A tryptophan lies among leucines and valines on the helical surface of the target, the flagellar protein FliT from Sphingomonas. The starting design is a 91-residue minibinder with four helices. All structures and binding outcomes here are computed, with no affinity measurement behind them.

Target sequence: MDEVADLQAQLVALRMAVEGTWISLLNNDPDPVAMVAKLKDANIEAVNQLDASTPNARGLRDAVAAHTAHIWGSIEWQIQHAREPQTEQ

Starting design: SSDEAQEIFKIIADIVDKTDDPEKIKTLIELAYYAANAALLNDLGPKEQTKIFKEVMKTELNFIIDKYKNSDDENIKELLKIIKEIIKLLD

Every edit is made to the binder, and each design is built on and compared with the best design so far.

## Design 1

Problem: Binder Y34, in helix 2, lies against target L11, L14 and R15 and hydrogen-bonds to the backbone of L11 and R15. Binder L61, in helix 3, touches target L14. What does Y34W/L61I do?

Solution: The pair is predicted to be harmless but brings no gain, and is not kept. W34 gives up the hydrogen bonds and target L11 while reaching V18, and I61 only grazes L14. New nonpolar contacts may offset the losses.

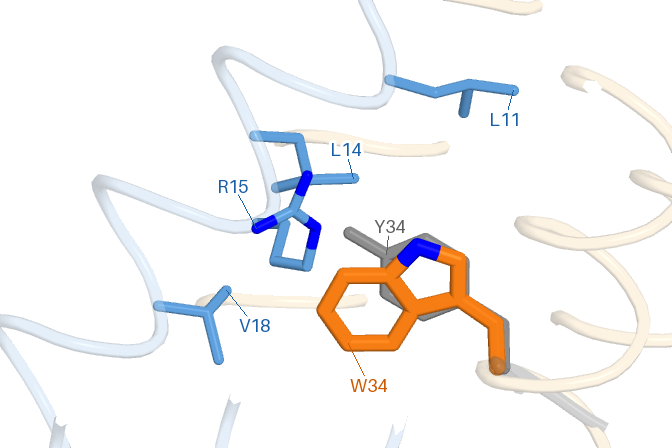
Y34W beside target L11, L14, R15 and V18, with the old side chain gray, the new one orange and target residues blue. These views use one predicted model apiece and draw its polar contacts as dashes; the discussion ignores those that don't recur across predictions.

## Design 2

Problem: Binder A36, in helix 2, grazes target A46 and V47, while loop residue S71 hydrogen-bonds to target E3. How does A36F/S71Q fare?

Solution: Predicted affinity decreases sharply. F36 meets target V47 and L50, and Q71 touches E3 without the hydrogen bond. Binder E30 also loses its bond to target H67. The large ring may push the helices apart, though neither edit is tested alone.

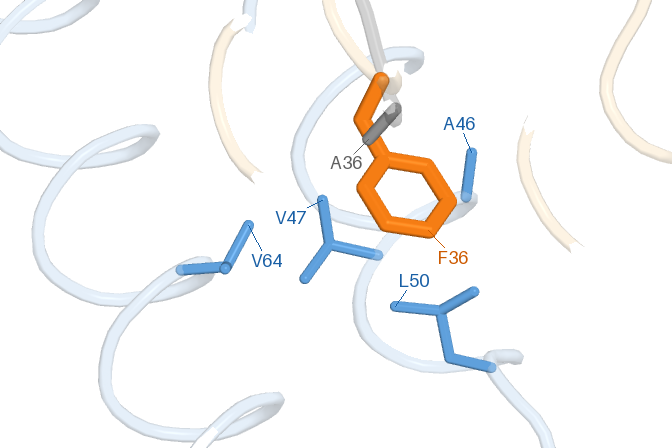
A36F with target A46, V47, L50 and V64.

## Design 3

Problem: Binder N75, in helix 4, rests against target V4. What follows from N75L?

Solution: The modelled interaction gets much weaker. Leucine might seem a natural partner for valine, yet L75 makes no lasting target contact. Contacts also shift around target A5, Q8 and L60, but they do not explain so large a drop.

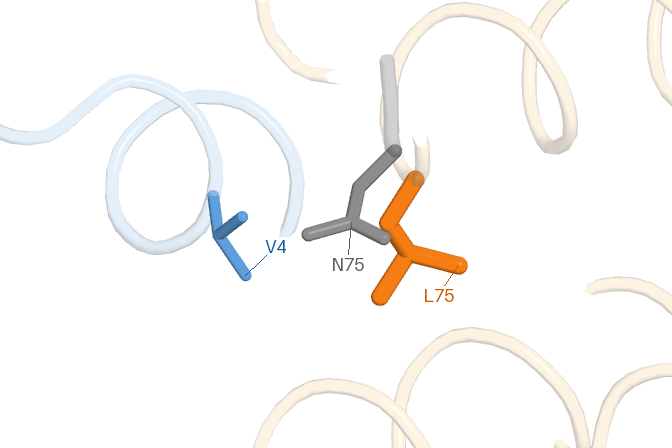
N75L with target V4.

## Design 4

Problem: Binder I64, in helix 3, sits against target L7, Q10 and L11. What is the effect of I64S?

Solution: The edit is predicted to be harmful. S64 hydrogen-bonds to target Q10 but leaves both leucines. One polar bond probably cannot repay the loss of a nonpolar side chain that covers them.

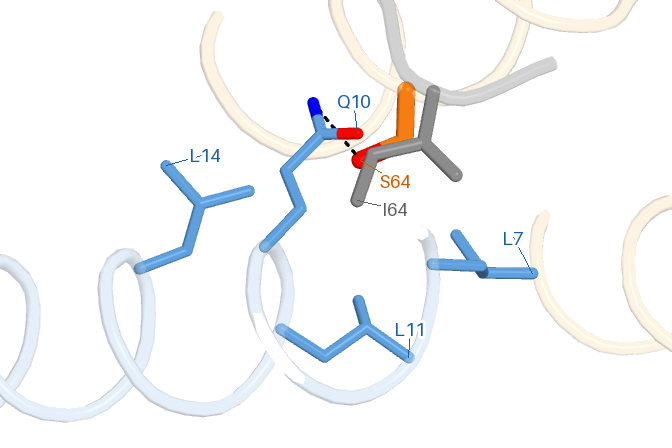
I64S with target L7, Q10, L11 and L14.

## Design 5

Problem: Binder F9, in helix 1, nestles among target L50, A52, A57, L60 and R61, and binder S71 hydrogen-bonds to target E3. Does F9K/S71H change predicted binding?

Solution: This design is less likely to bind, by the model. K9 leaves the pocket and hydrogen-bonds to target Q49, and helix 1 shifts its contacts. H71 keeps the bond to target E3, so replacing a buried ring with a charge is the likelier cause, although it is not isolated.

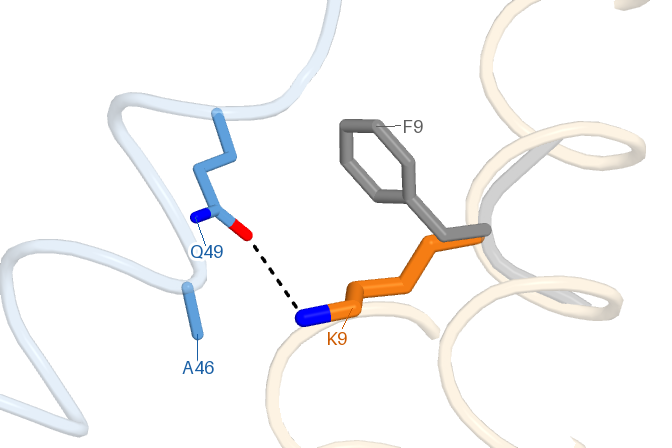
F9K with target A46 and Q49, the old binder laid onto the new pose.

## Design 6

Problem: Binder K10, in helix 1, has no lasting target contact. Binder E30, in helix 2, touches target L11, forms a salt bridge with R15 and hydrogen-bonds to H67. What happens with K10G/E30P?

Solution: A large decrease in affinity is predicted. G10 makes no steady contact either, and P30 merely brushes target L11, with both polar links gone. Proline and glycine also tend to destabilize helices, so the cost may come from both folding and lost contacts.

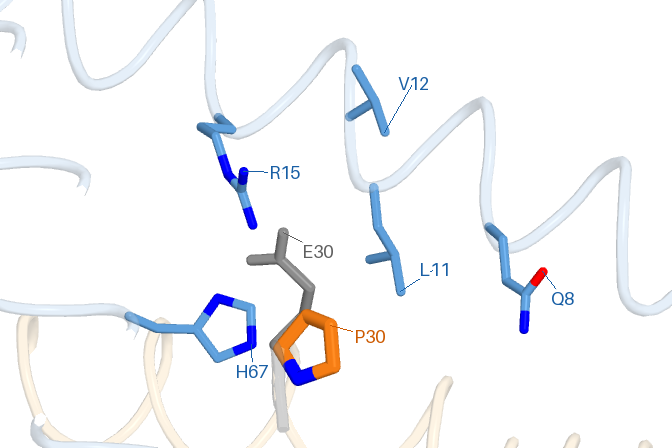
E30P with target Q8, L11, V12, R15 and H67.

## Design 7

Problem: Binder L31, in helix 2, lies against target L11. How does the model respond to L31R?

Solution: The edit is predicted to be very harmful. The model cannot place the binder with confidence, so new contacts cannot be read. A long, charged side chain probably fits poorly where two leucines met.

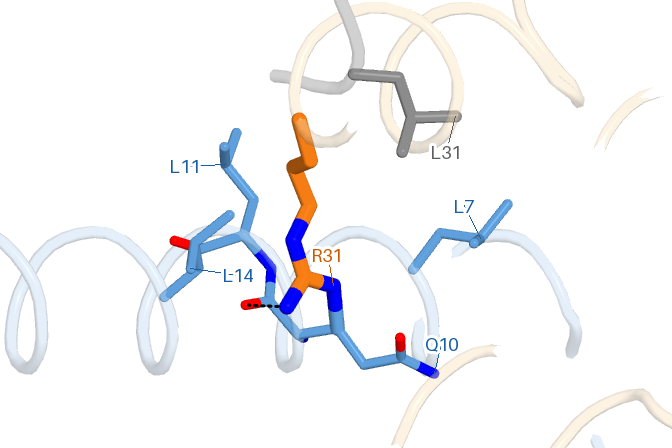
L31R with target L7, Q10, L11 and L14.

## Design 8

Problem: Binder Q6, in helix 1, touches target L50 and D51 and hydrogen-bonds to the backbone of Q49 and D51. Binder E60, in helix 3, touches target L14. What does Q6F/E60F do?

Solution: The design is far less likely to bind, by the model. F60 still touches target L14, while F6 only rests on target Q49. A phenyl ring cannot make those backbone hydrogen bonds, a plausible cause, though bulk at position 60 may contribute.

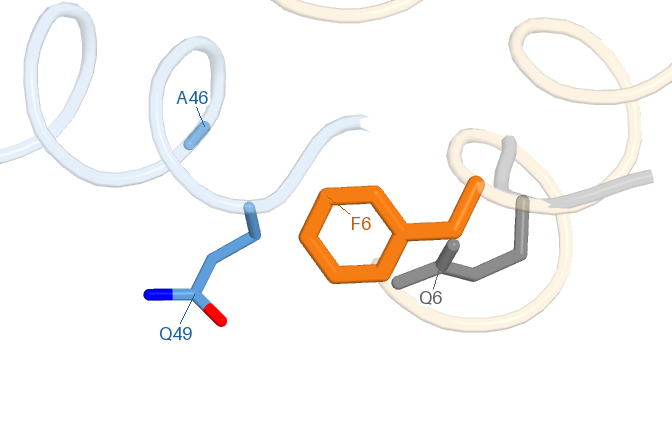
Q6F with target A46 and Q49, the old binder laid onto the new pose.

## Design 9

Problem: Binder Y68, in helix 3, covers target D6 and L7, hydrogen-bonding to D6 and the backbone of L7. What comes of Y68F?

Solution: Predicted affinity is essentially unchanged, and the starting design remains the best so far. F68 loses the hydrogen bonds but still covers both residues, suggesting that the ring matters more than the hydroxyl.

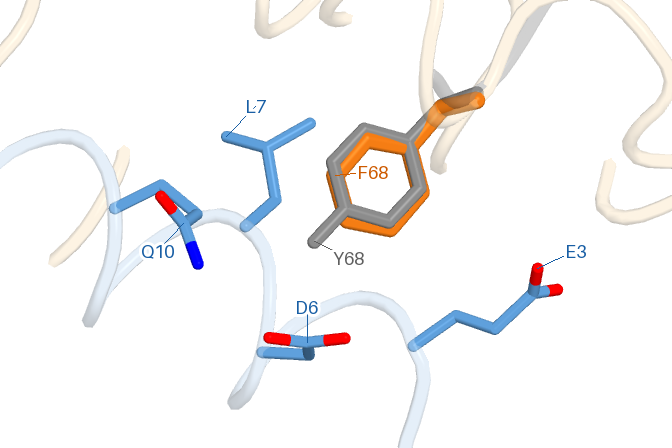
Y68F with target E3, D6, L7 and Q10.

## Design 10

Problem: Binder L40, in helix 2, touches target A42 and N43. What is the effect of L40M?

Solution: The modelled interaction gets stronger, and L40M is carried forward. M40 keeps both contacts and also reaches target W22. Its longer, flexible side chain probably fills space beside the tryptophan that branched leucine leaves open.

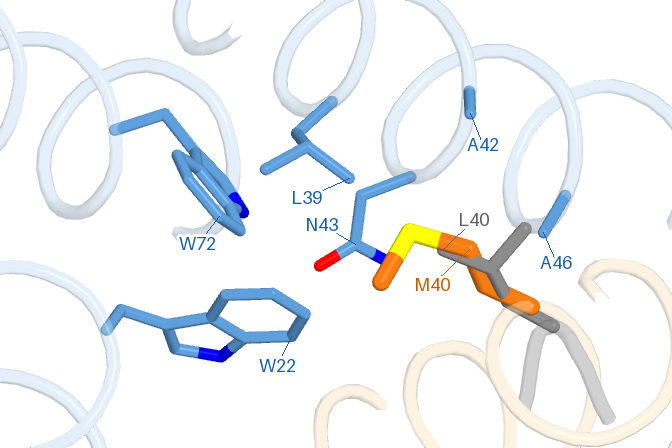
L40M with target W22, L39, A42, N43, A46 and W72.

## Design 11

Problem: Binder D43, in helix 2, has no lasting contact with the target. Does D43Q make a difference?

Solution: The edit is predicted to be neutral and is not kept. Q43 just brushes target Q49, so this position seems too peripheral for the lost charge to matter.

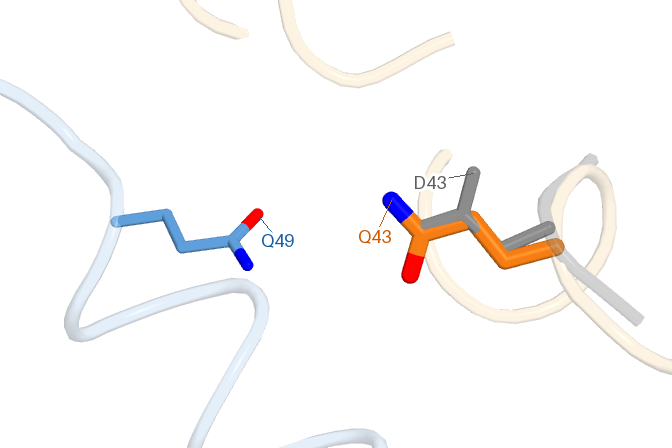
D43Q with target Q49.

## Design 12

Problem: Binder F63, in helix 3, makes only glancing contact with target Q10. How does F63V fare?

Solution: Predicted affinity increases, and F63V joins L40M in the best design so far. V63 has no steady target contact. Elsewhere, binder E30 trades target L11 for V12, binder Y33 reaches target R15, and binder M40 loses target W22. Removing a little-used ring may let the helices settle differently, but the contacts give no clear explanation.

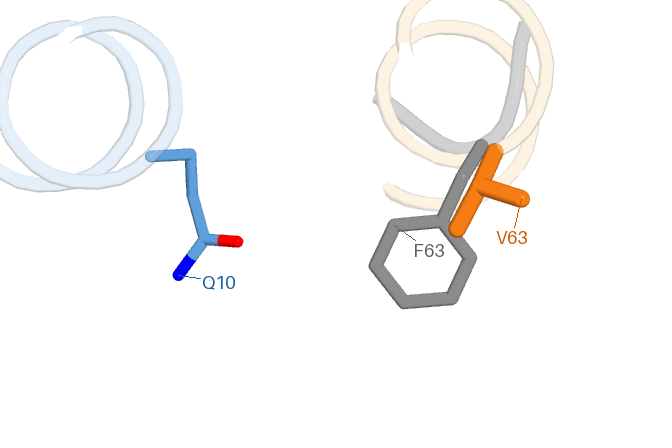
F63V with target Q10.

## Design 13

Problem: Binder S2, in helix 1, makes no steady target contact. Binder F53, in helix 3, lies across target V18, T21, W22 and L25. What follows from S2R/F53I?

Solution: The modelled interaction stays about as strong, and neither edit is kept. R2 hydrogen-bonds to target Q49, while I53 holds target T21, W22 and L25 but loses V18. A smaller nonpolar side chain appears adequate here, unless the two edits offset each other.

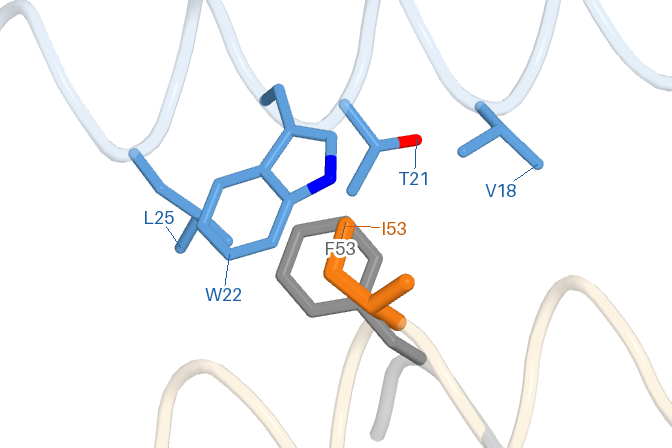
F53I with target V18, T21, W22 and L25.

## Design 14

Problem: Binder Q6 now touches target L50 and D51 and hydrogen-bonds to the D51 backbone, while binder E60 touches target L14. What does Q6N/E60G do?

Solution: The pair is predicted to be helpful, and both edits are carried forward. N6 preserves the glutamine's contacts, and G60 hardly touches target L14. Binder F9 adds target D51, binder Y33 hydrogen-bonds to target W72, and binder M40 regains target W22, though binder F53 loses target V18. Shorter side chains may allow a closer fit, which would agree with the result for the bulky Q6F/E60F, but neither edit can be credited alone.

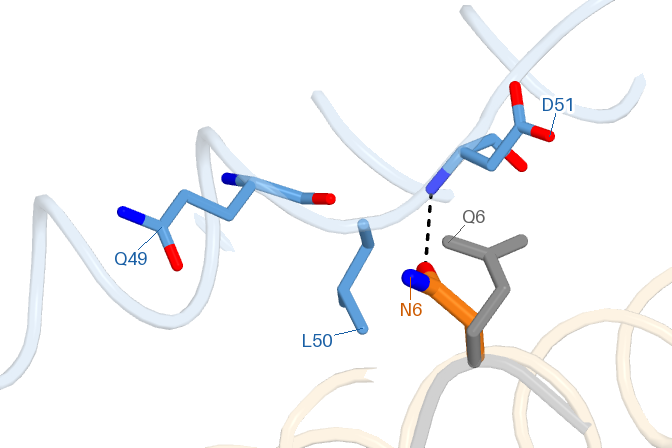
Q6N with target Q49, L50 and D51.

## Design 15

Problem: Binder D73, in a loop, sits near target E3, and both are negatively charged. What is the effect of D73N?

Solution: The design is about as likely to bind, by the model, and the edit is not kept. N73 removes the like-charge pairing and only grazes target E3. Any repulsion was probably weak, perhaps screened by water at this edge of the site.

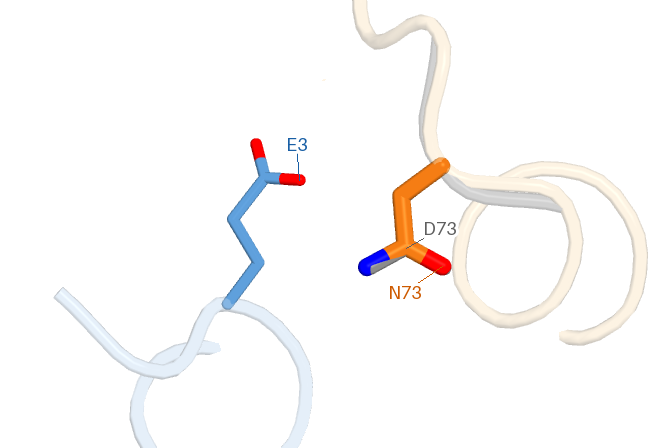
D73N with target E3.

## Design 16

Problem: Binder I29, in helix 2, touches target V64 and H67, and binder F53 now lies on target T21, W22 and L25. How does I29E/F53I fare?

Solution: Predicted affinity holds about level, and the pair is not kept. E29 touches target L60 instead, while I53 keeps the ring's partners and adds target V18. Binder Y33 loses its bond to target W72. Gains and losses may balance, and isoleucine again seems acceptable at position 53.

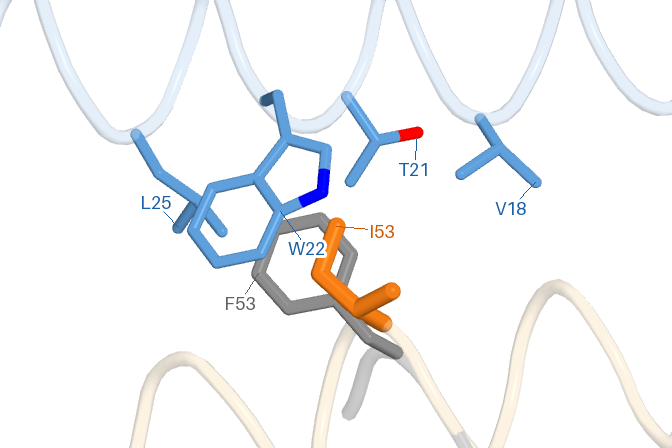
F53I with target V18, T21, W22 and L25.

## What the target wants

The best design overall is design 14, which carries Q6N/L40M/E60G/F63V. It has a confidently modelled interface and is predicted to bind far better than the starting design.

Final design: SSDEANEIFKIIADIVDKTDDPEKIKTLIELAYYAANAAMLNDLGPKEQTKIFKEVMKTGLNVIIDKYKNSDDENIKELLKIIKEIIKLLD

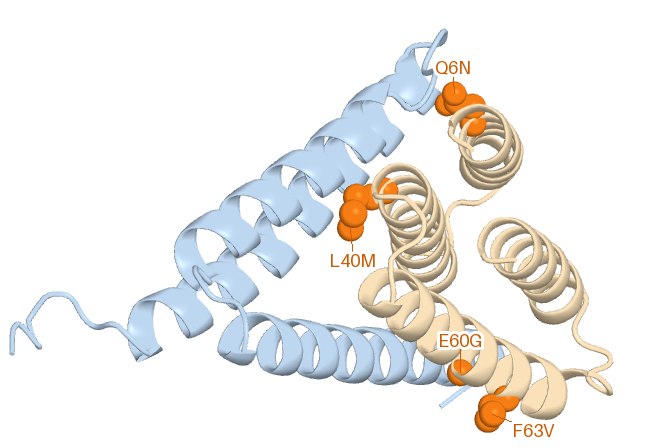
The whole final complex, with the target pale blue, the binder pale orange and the side chains that differ from the start as orange spheres.

The predictions favor nonpolar side chains on the target's leucine-rich surfaces: binder L31 and I64 against target L11, and binder F9 in the pocket formed by target L50, A57 and L60. Near target W22, they favor methionine at binder position 40 and accept phenylalanine or isoleucine at 53. At binder position 68, an aromatic ring over target D6 and L7 suffices with or without its hydroxyl.

The favored designs also keep particular polar links: binder E30 to target R15 and H67, and a side-chain amide at binder position 6 to the backbone of target D51. Smaller residues suit binder position 63 and, on the evidence of a paired edit, 60. Removing the charge at binder position 43 or 73 makes little predicted difference.

The predictions argue against arginine at binder position 31, serine at 64 and leucine at 75. Less directly, because these come in pairs, they disfavor lysine at 9, proline at 30, glycine at 10, glutamine or histidine at 71, and phenylalanine at 6, 36 or 60.